# A minibinder on a ribonucleotide reductase domain

The binder covered an exposed strand, the helices beside it and a proline-rich stretch of its target, a bacterial protein containing a ribonucleotide reductase large subunit C-terminal domain.

Target sequence: MIIEDNLESIFETLKKAAIALRDEDRISIDFSKLRPRGDIISSVQKPAQGAVAFYEIFNQALSGLIGGGTKEKNITVILKVNHPDILEFLSYKSNFTTKIEVNAEFMRAMENDQMYDLIDPRTGLTVNKLSARNVYNLISDKIAGSEESGIIYSQESLPFNGSATQPQAKEIIPPPIMAMVSQ

Starting binder sequence: MKYKVSDNIEYTLKQEGDNEYVAKVYVKKKGKKKIYKMYINIKDPEELEYVAYLFIRMIKEKL

In silico complex, binder last:
């Protein structure tokens, strides 16, 4: 489920998530389109609370609906690495599964020990820059030891055009990683 | 099947669907086991190799 940047979508998504959990479904909730903390809400001329404020609301509401066992792991929360609230998102503690979506810019910046841009999802403008390797280390610490937490990478420029054959589930043997890693 | 990166680090890269892959890095340290996952949607095989390599490398260098 992807939350749109308005109150109606936020609470409709919460409603749908609660119903899905009652039916014992696994759910994903993507906060990446929400306006960042500090954006001015034009109707009231006040700063927005940010994406993590709504994540906290979802955590409180949905945790109350989950029955026994390791129930909170059925909820996955998602944020794009370039969202301006990324550091607050990574620092917020919950028992939910966490996935961070990265892109080619972040991966190149990480490889080259460079800064990457934080992009306001509403305006498309750069609002800050962060060290890619520092953020990667925070992501790695967040996802370590969780069975389902992780990083999402999607190639945006060339979506698959539809294949007549479904690939078989099999292991891919990549090039010799040891030779590449030692350089 | 797991492939070795170093004495403490192994990985798998598995195709789960059309252009969909999961990379897992298994780390053993002082009797503890950690698993790091990357969920990859990529059409270009060369980009897949690059992204998987960086994921594994960055975990190794962090340790």
């Amino acid at each position: 489920m992807i939350i749109e940047d308005n109150l109606e979508s936020i609470f409709e998504t919460l409603k749908k998530a609660a119903i899905a959990l009652r039916d014992e479904d696994r759910i994903s909730i993507d906060f990446s389109k929400l306006r960042p903390r500090g954006d001015i809400i034009s109707s009231v001329q006040k700063p927005a609370q940010g994406a993590v404020a709504f994540y906290e609301i979802f955590n409180q509401a949905l945790s109350g609906l989950i029955g026994g066992g390791t129930k909170e792991k059925n909820i996955t929360v998602i944020l794009k690495v370039n969202h301006p609230d990324i550091l607050e998102f990574l620092s917020y503690k919950s028992n939910f599964t966490t996935k961070i979506e990265v892109n080619a810019e972040f991966m190149r910046a990480m490889e080259n020990d460079q800064m990457y841009d934080l992009i306001d999802p509403r305006t498309g403008l750069t609002v800050n820059k962060l060290s890619a390797r520092n953020v990667y280390n925070l992501i790695s610490d967040k996802i370590a030891g969780s069975e389902e937490s992780g990083i999402i990478y999607s190639q945006e420029s060339l979506p698959f055009n539809g294949s007549a054959t479904q690939p078989q589930a099999k292991e891919i043997i990549p090039p010799p990683i040891m030779a590449m890693v030692s350089q | 099947m797991k492939y070795k990166v170093s004495d403490n680090i192994e990985y798998t890269l598995k195709q789960e669907g059309d252009n969909e892959y999961v990379a897992k890095v298994y780390v053993k340290k002082k009797g503890k086991k950690k698993i790091y996952k990357m969920y990859i949607n990529i059409k270009d095989p060369e980009e897949l190799e690059y992204v998987a390599y960086l994921f594994i490398r960055m975990i190794k260098e962090k340790l």

The 63-residue binder paired its fourth strand with the target's Ile151 and Tyr153 and laid its helix against the target's helices. All structures and binding changes were computed, and none was confirmed by measurement. Each design was compared with the parent, the best design up to that point.

## The paired strand and neighbouring helix

Phenylalanine in place of Tyr36, with glutamine in place of Leu54, was predicted to bind worse. Phe36 kept the packing against the target's Ser140, Ile143 and Ala144, but Gln54 lost leucine's contact with target Met107. Giving up that hydrophobic contact was a plausible cost, although neither substitution was tested alone.

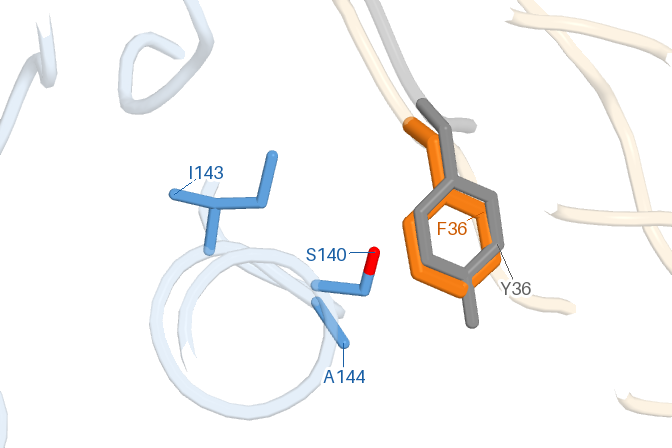
Phenylalanine in place of Tyr36 beside target Ser140, Ile143 and Ala144, with the old side chain gray, the new one orange and target residues blue. Dashes in these pictures mark polar contacts in a single prediction; the text counts only contacts that most of the models share.

Asparagine in place of Asp18 and phenylalanine in place of Glu47 also gave worse predicted binding. Position 18 made no lasting contact. Glu47 had hydrogen-bonded to the target's Tyr153 and Gln155, whereas phenylalanine, lacking polar side-chain atoms, only rested against Gln155.

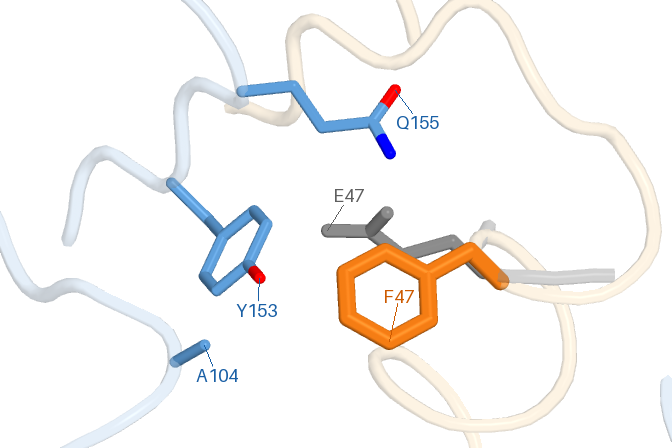
Phenylalanine in place of Glu47, with target Ala104, Tyr153 and Gln155.

With aspartate in place of Leu13 and histidine in place of Tyr39, the design was predicted to bind far worse. No reliable pose emerged. Leu13 had touched the target's Ile172 and Pro174, nonpolar partners ill suited to a charge, while Tyr39 had covered target Lys99, Gly150 and Ile152. Either substitution could have been responsible.

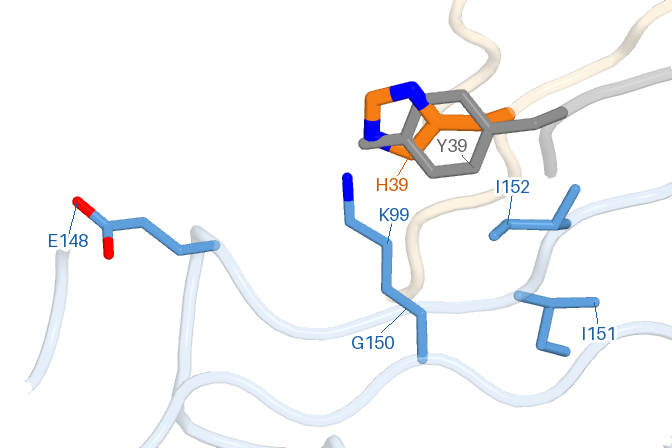
Histidine in place of Tyr39, with target Lys99, Glu148 and Ile152.

Tyrosine in place of Ile40, isoleucine in place of Val51 and aspartate in place of Ile56 together made predicted binding far worse. Again the binder could not be placed with confidence. Ile40 had grazed target Tyr153, Val51 had packed against it, and Ile56 had met target Ile177. Crowding or a poorly accommodated charge might explain the result.

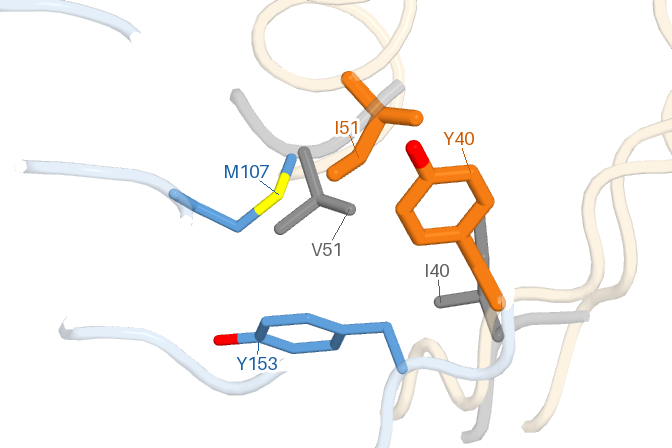
Tyrosine in place of Ile40 and isoleucine in place of Val51, laid onto the parent's pose near target Met107 and Tyr153.

## The second strand and the helix face

Glutamate in place of Gln15, with tryptophan in place of Gly17, left predicted binding about the same. Trp17 reached the target's Thr165, but Glu15 sat near the like charge of target Glu171. These effects may have cancelled, or both may have been minor.

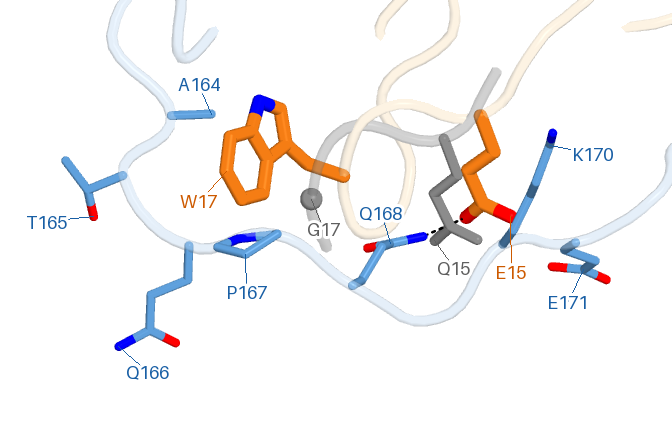
Glutamate in place of Gln15 and tryptophan in place of Gly17, near target Thr165, Lys170 and Glu171.

A design with lysine in place of Tyr50 and methionine in place of Ile56 was predicted to bind worse. Tyrosine had both packed against and hydrogen-bonded to the target's Glu111, which lysine scarcely reached despite its complementary charge. Met56 exchanged target Ile177 for Val181.

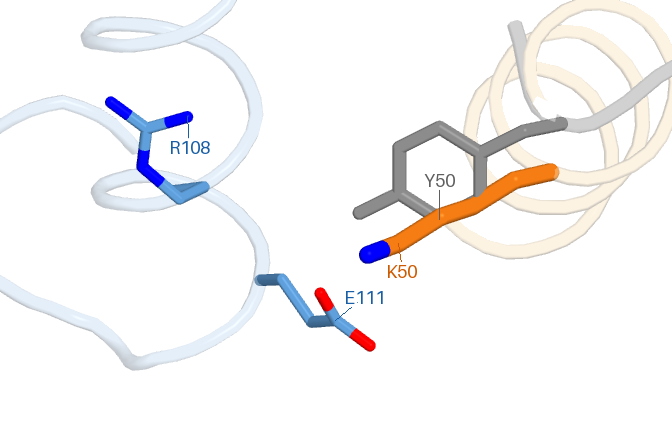
Lysine in place of Tyr50, with target Arg108 and Glu111.

Predicted binding was also worse with histidine in place of Lys34 and threonine in place of Val51. Position 34 lost its faint contact with target Ala144, and the binder shifted. Thr51 still met target Tyr153, but its hydroxyl may have suited that ring less than valine's methyl group.

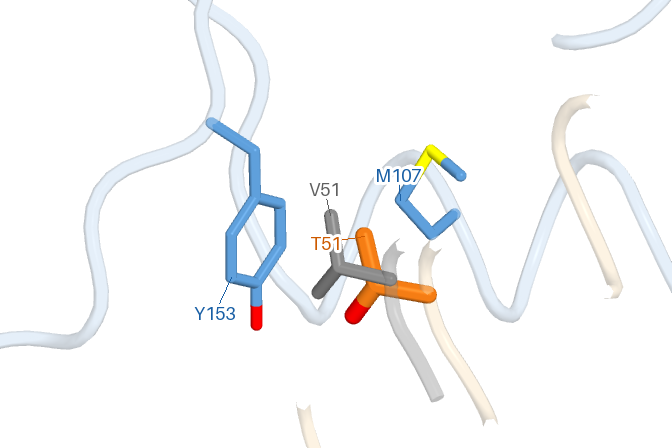
Threonine in place of Val51, with target Met107 and Tyr153.

## The loops flanking the target's strand

Glycine in place of Asn19, tryptophan in place of Tyr39 and lysine in place of Arg57 were predicted to bind about as well as the parent. Position 19 stayed clear of the target. Trp39 preserved the strand pairing but lost the hydrogen bond to target Glu148. Lys57 gave up both a salt bridge to target Glu111 and an unfavorable approach to target Arg133.

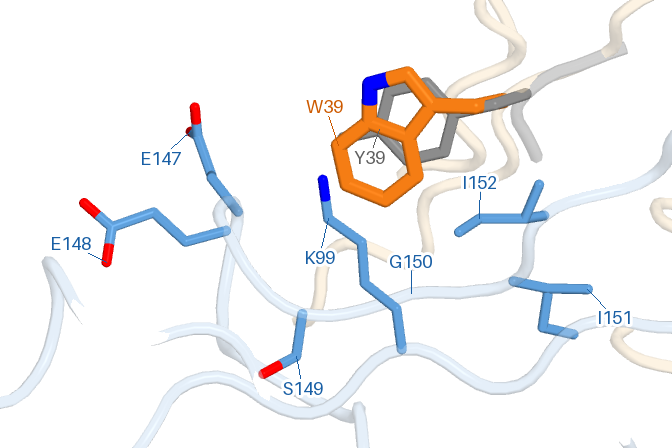
Tryptophan in place of Tyr39, with target Lys99, Glu148, Ser149 and Gly150.

Asparagine in place of Asp18, now with glutamine in place of Glu49, barely changed predicted binding. The pose moved, and the new amides only brushed the target, Asn18 at Gln168 and Gln49 at Ile173 and Pro174. This suggested that position 47 had caused the earlier loss involving Asn18.

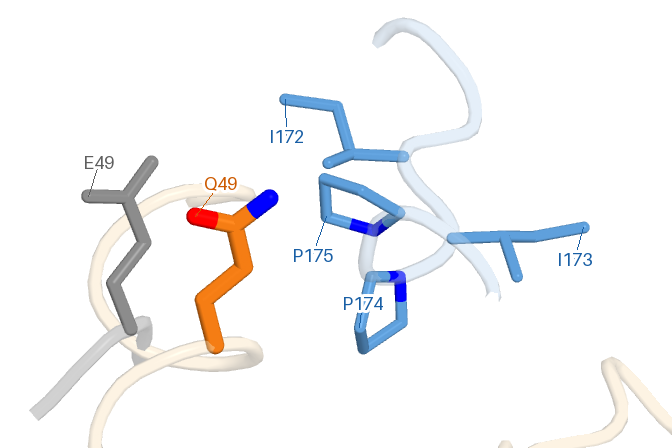
Glutamine in place of Glu49, beside target Ile173 and Pro174.

Serine in place of Thr12 and arginine in place of Lys37 were predicted to bind better. Position 12 had no stable target contact in either form. Arg37 kept lysine's hydrogen bond to the backbone of target Glu147 and added another to that of Ser146. Its branched guanidinium group, able to reach neighbouring carbonyls, was the likelier contributor. This design became the parent.

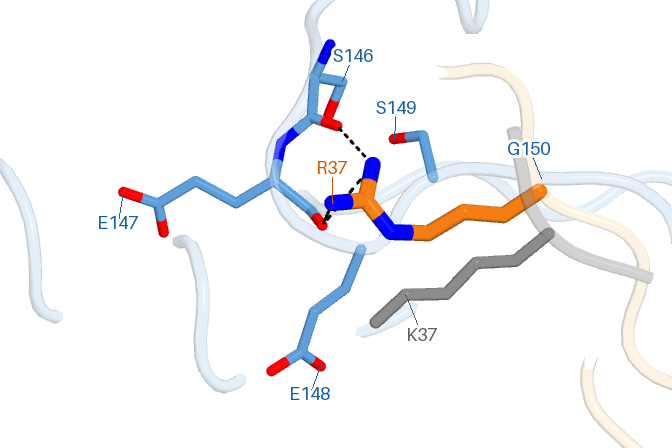
Arginine in place of Lys37, with target Ser146, Glu147 and Glu148.

## The target's helices and the strand edge

Aspartate in place of Lys34, with histidine in place of Phe55, gave better predicted binding. Asp34 settled against target Ala144. Phe55 had hydrogen-bonded to target Tyr136 through its backbone; His55 did so through its side chain, while giving up contact with target Ile151. Their separate contributions were unknown, and both were carried forward.

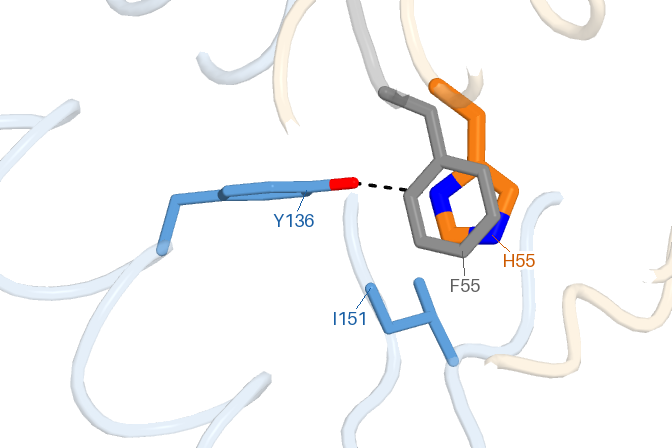
Histidine in place of Phe55, with target Tyr136 and Ile151.

Tryptophan in place of Tyr50 and arginine in place of Lys62 made little difference to predicted binding. Trp50 retained the hydrogen bond to target Glu111 and spread over Ala104, Met107 and Arg108, while Arg62 kept the salt bridge to target Asp141. The binder's Leu54 lost contact with target Met110, perhaps offsetting the broader packing.

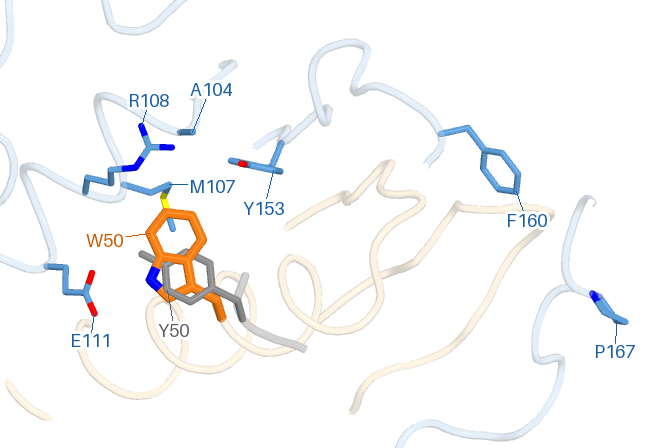
Tryptophan in place of Tyr50, with target Ala104, Met107, Arg108 and Glu111.

With tryptophan in place of Tyr36 and glycine in place of Ala52, the binder was predicted to bind far worse. Trp36 added a hydrogen bond to the backbone of target Ser140, but the pose shifted and the binder's Met38 left target Met107. The larger ring may have displaced the binder, or glycine may have loosened its helix.

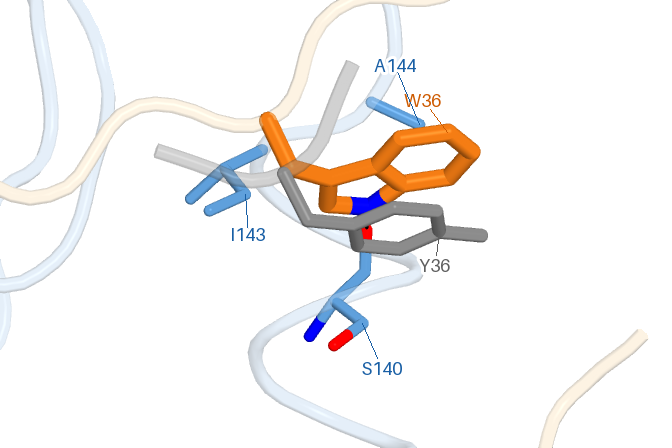
Tryptophan in place of Tyr36, with target Ser140, Ile143 and Ala144.

Tryptophan in place of Tyr39, lysine in place of Arg57 and arginine in place of Lys62 were together predicted to bind worse. The binder moved, Trp39 again lost the bond to target Glu148, Lys57 made no lasting contact, and position 62 left target Asn137. Each had appeared in a neutral design, so their effects probably depended on context.

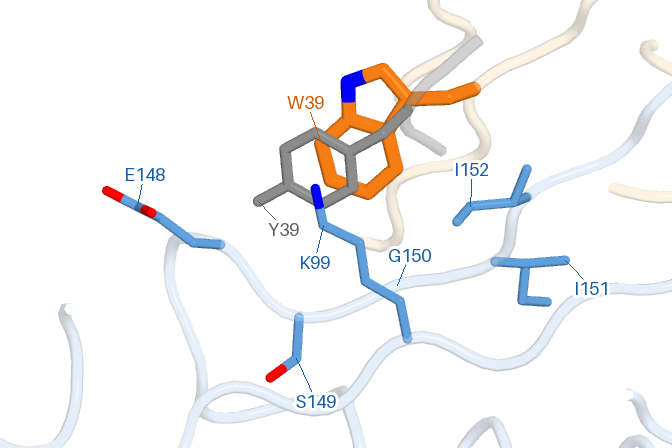
Tryptophan in place of Tyr39, with target Lys99, Glu148, Ser149 and Ile152.

Predicted binding was far worse with arginine in place of Asp34 and asparagine in place of His55. Both kept their target partners, Ala144 and Tyr136 respectively, so the local contacts explained little. The pose shifted, however, and the binder's Arg37 lost its bond to target Ser146.

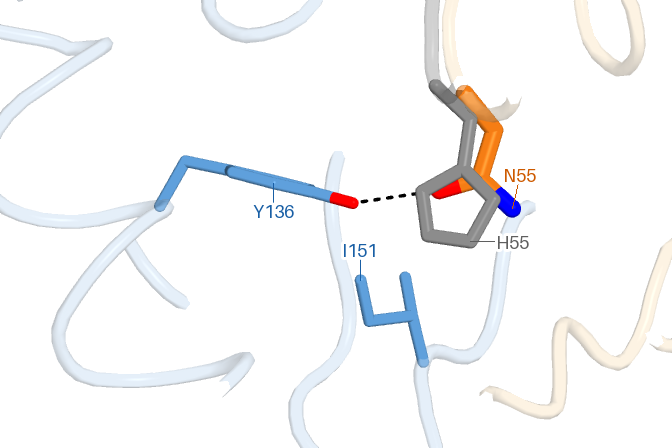
Asparagine in place of His55, with target Tyr136 and Ile151.

Threonine in place of Ile42, lysine in place of Pro45 and tryptophan in place of Tyr50 were predicted to bind better. Thr42 withdrew from target Tyr153, and position 45 remained out of contact. Trp50 again covered target Ala104, Met107 and Arg108 and bonded to Glu111. Since it had brought no gain alongside Arg62, the improvement could not be assigned to tryptophan alone. All three substitutions were kept.

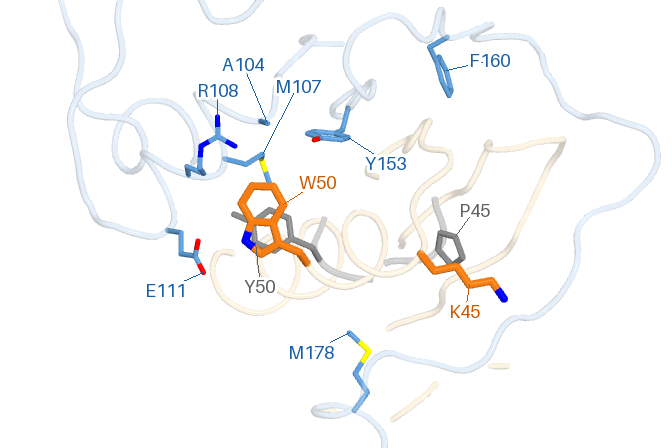
Tryptophan in place of Tyr50 and lysine in place of Pro45, with target Ala104, Met107, Arg108 and Glu111.

## The whole interface

The best design carried Ser12, Asp34, Arg37, Thr42, Lys45, Trp50 and His55. It was predicted to bind far better than the starting binder, with a confidently modelled interface.

Final sequence: MKYKVSDNIEYSLKQEGDNEYVAKVYVKKKGKKDIYRMYINTKDKEELEWVAYLHIRMIKEKL

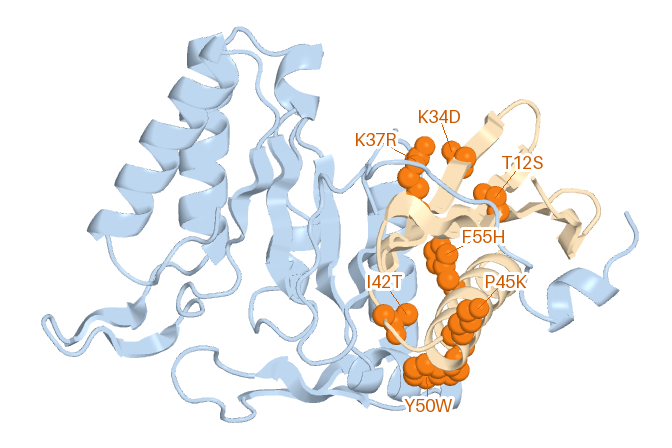
The final complex, with the target pale blue, the binder pale orange and side chains that differ from the start as orange spheres.

The predictions favored a binder strand paired through positions 37, 39 and 41 with the target's Ile151, Tyr153 and Gln155. Along it, they favored arginine at 37 for the target's loop backbone, tyrosine at 36 and 39, and aspartate at 34 together with histidine at 55. On the binder's helix, they favored glutamate at 47 for target Tyr153 and Gln155, a hydrogen-bonding aromatic at 50 for target Glu111, and nonpolar side chains at 51 and 54. A positive charge at 62 consistently met target Asp141.

Because substitutions came in groups, the warnings were less certain. The predictions disfavored designs with aspartate at the hydrophobic positions 13 or 56, polar residues at 51 or 54, phenylalanine at 47, lysine at 50, tryptophan at 36 with glycine at 52, or arginine at 34 with asparagine at 55.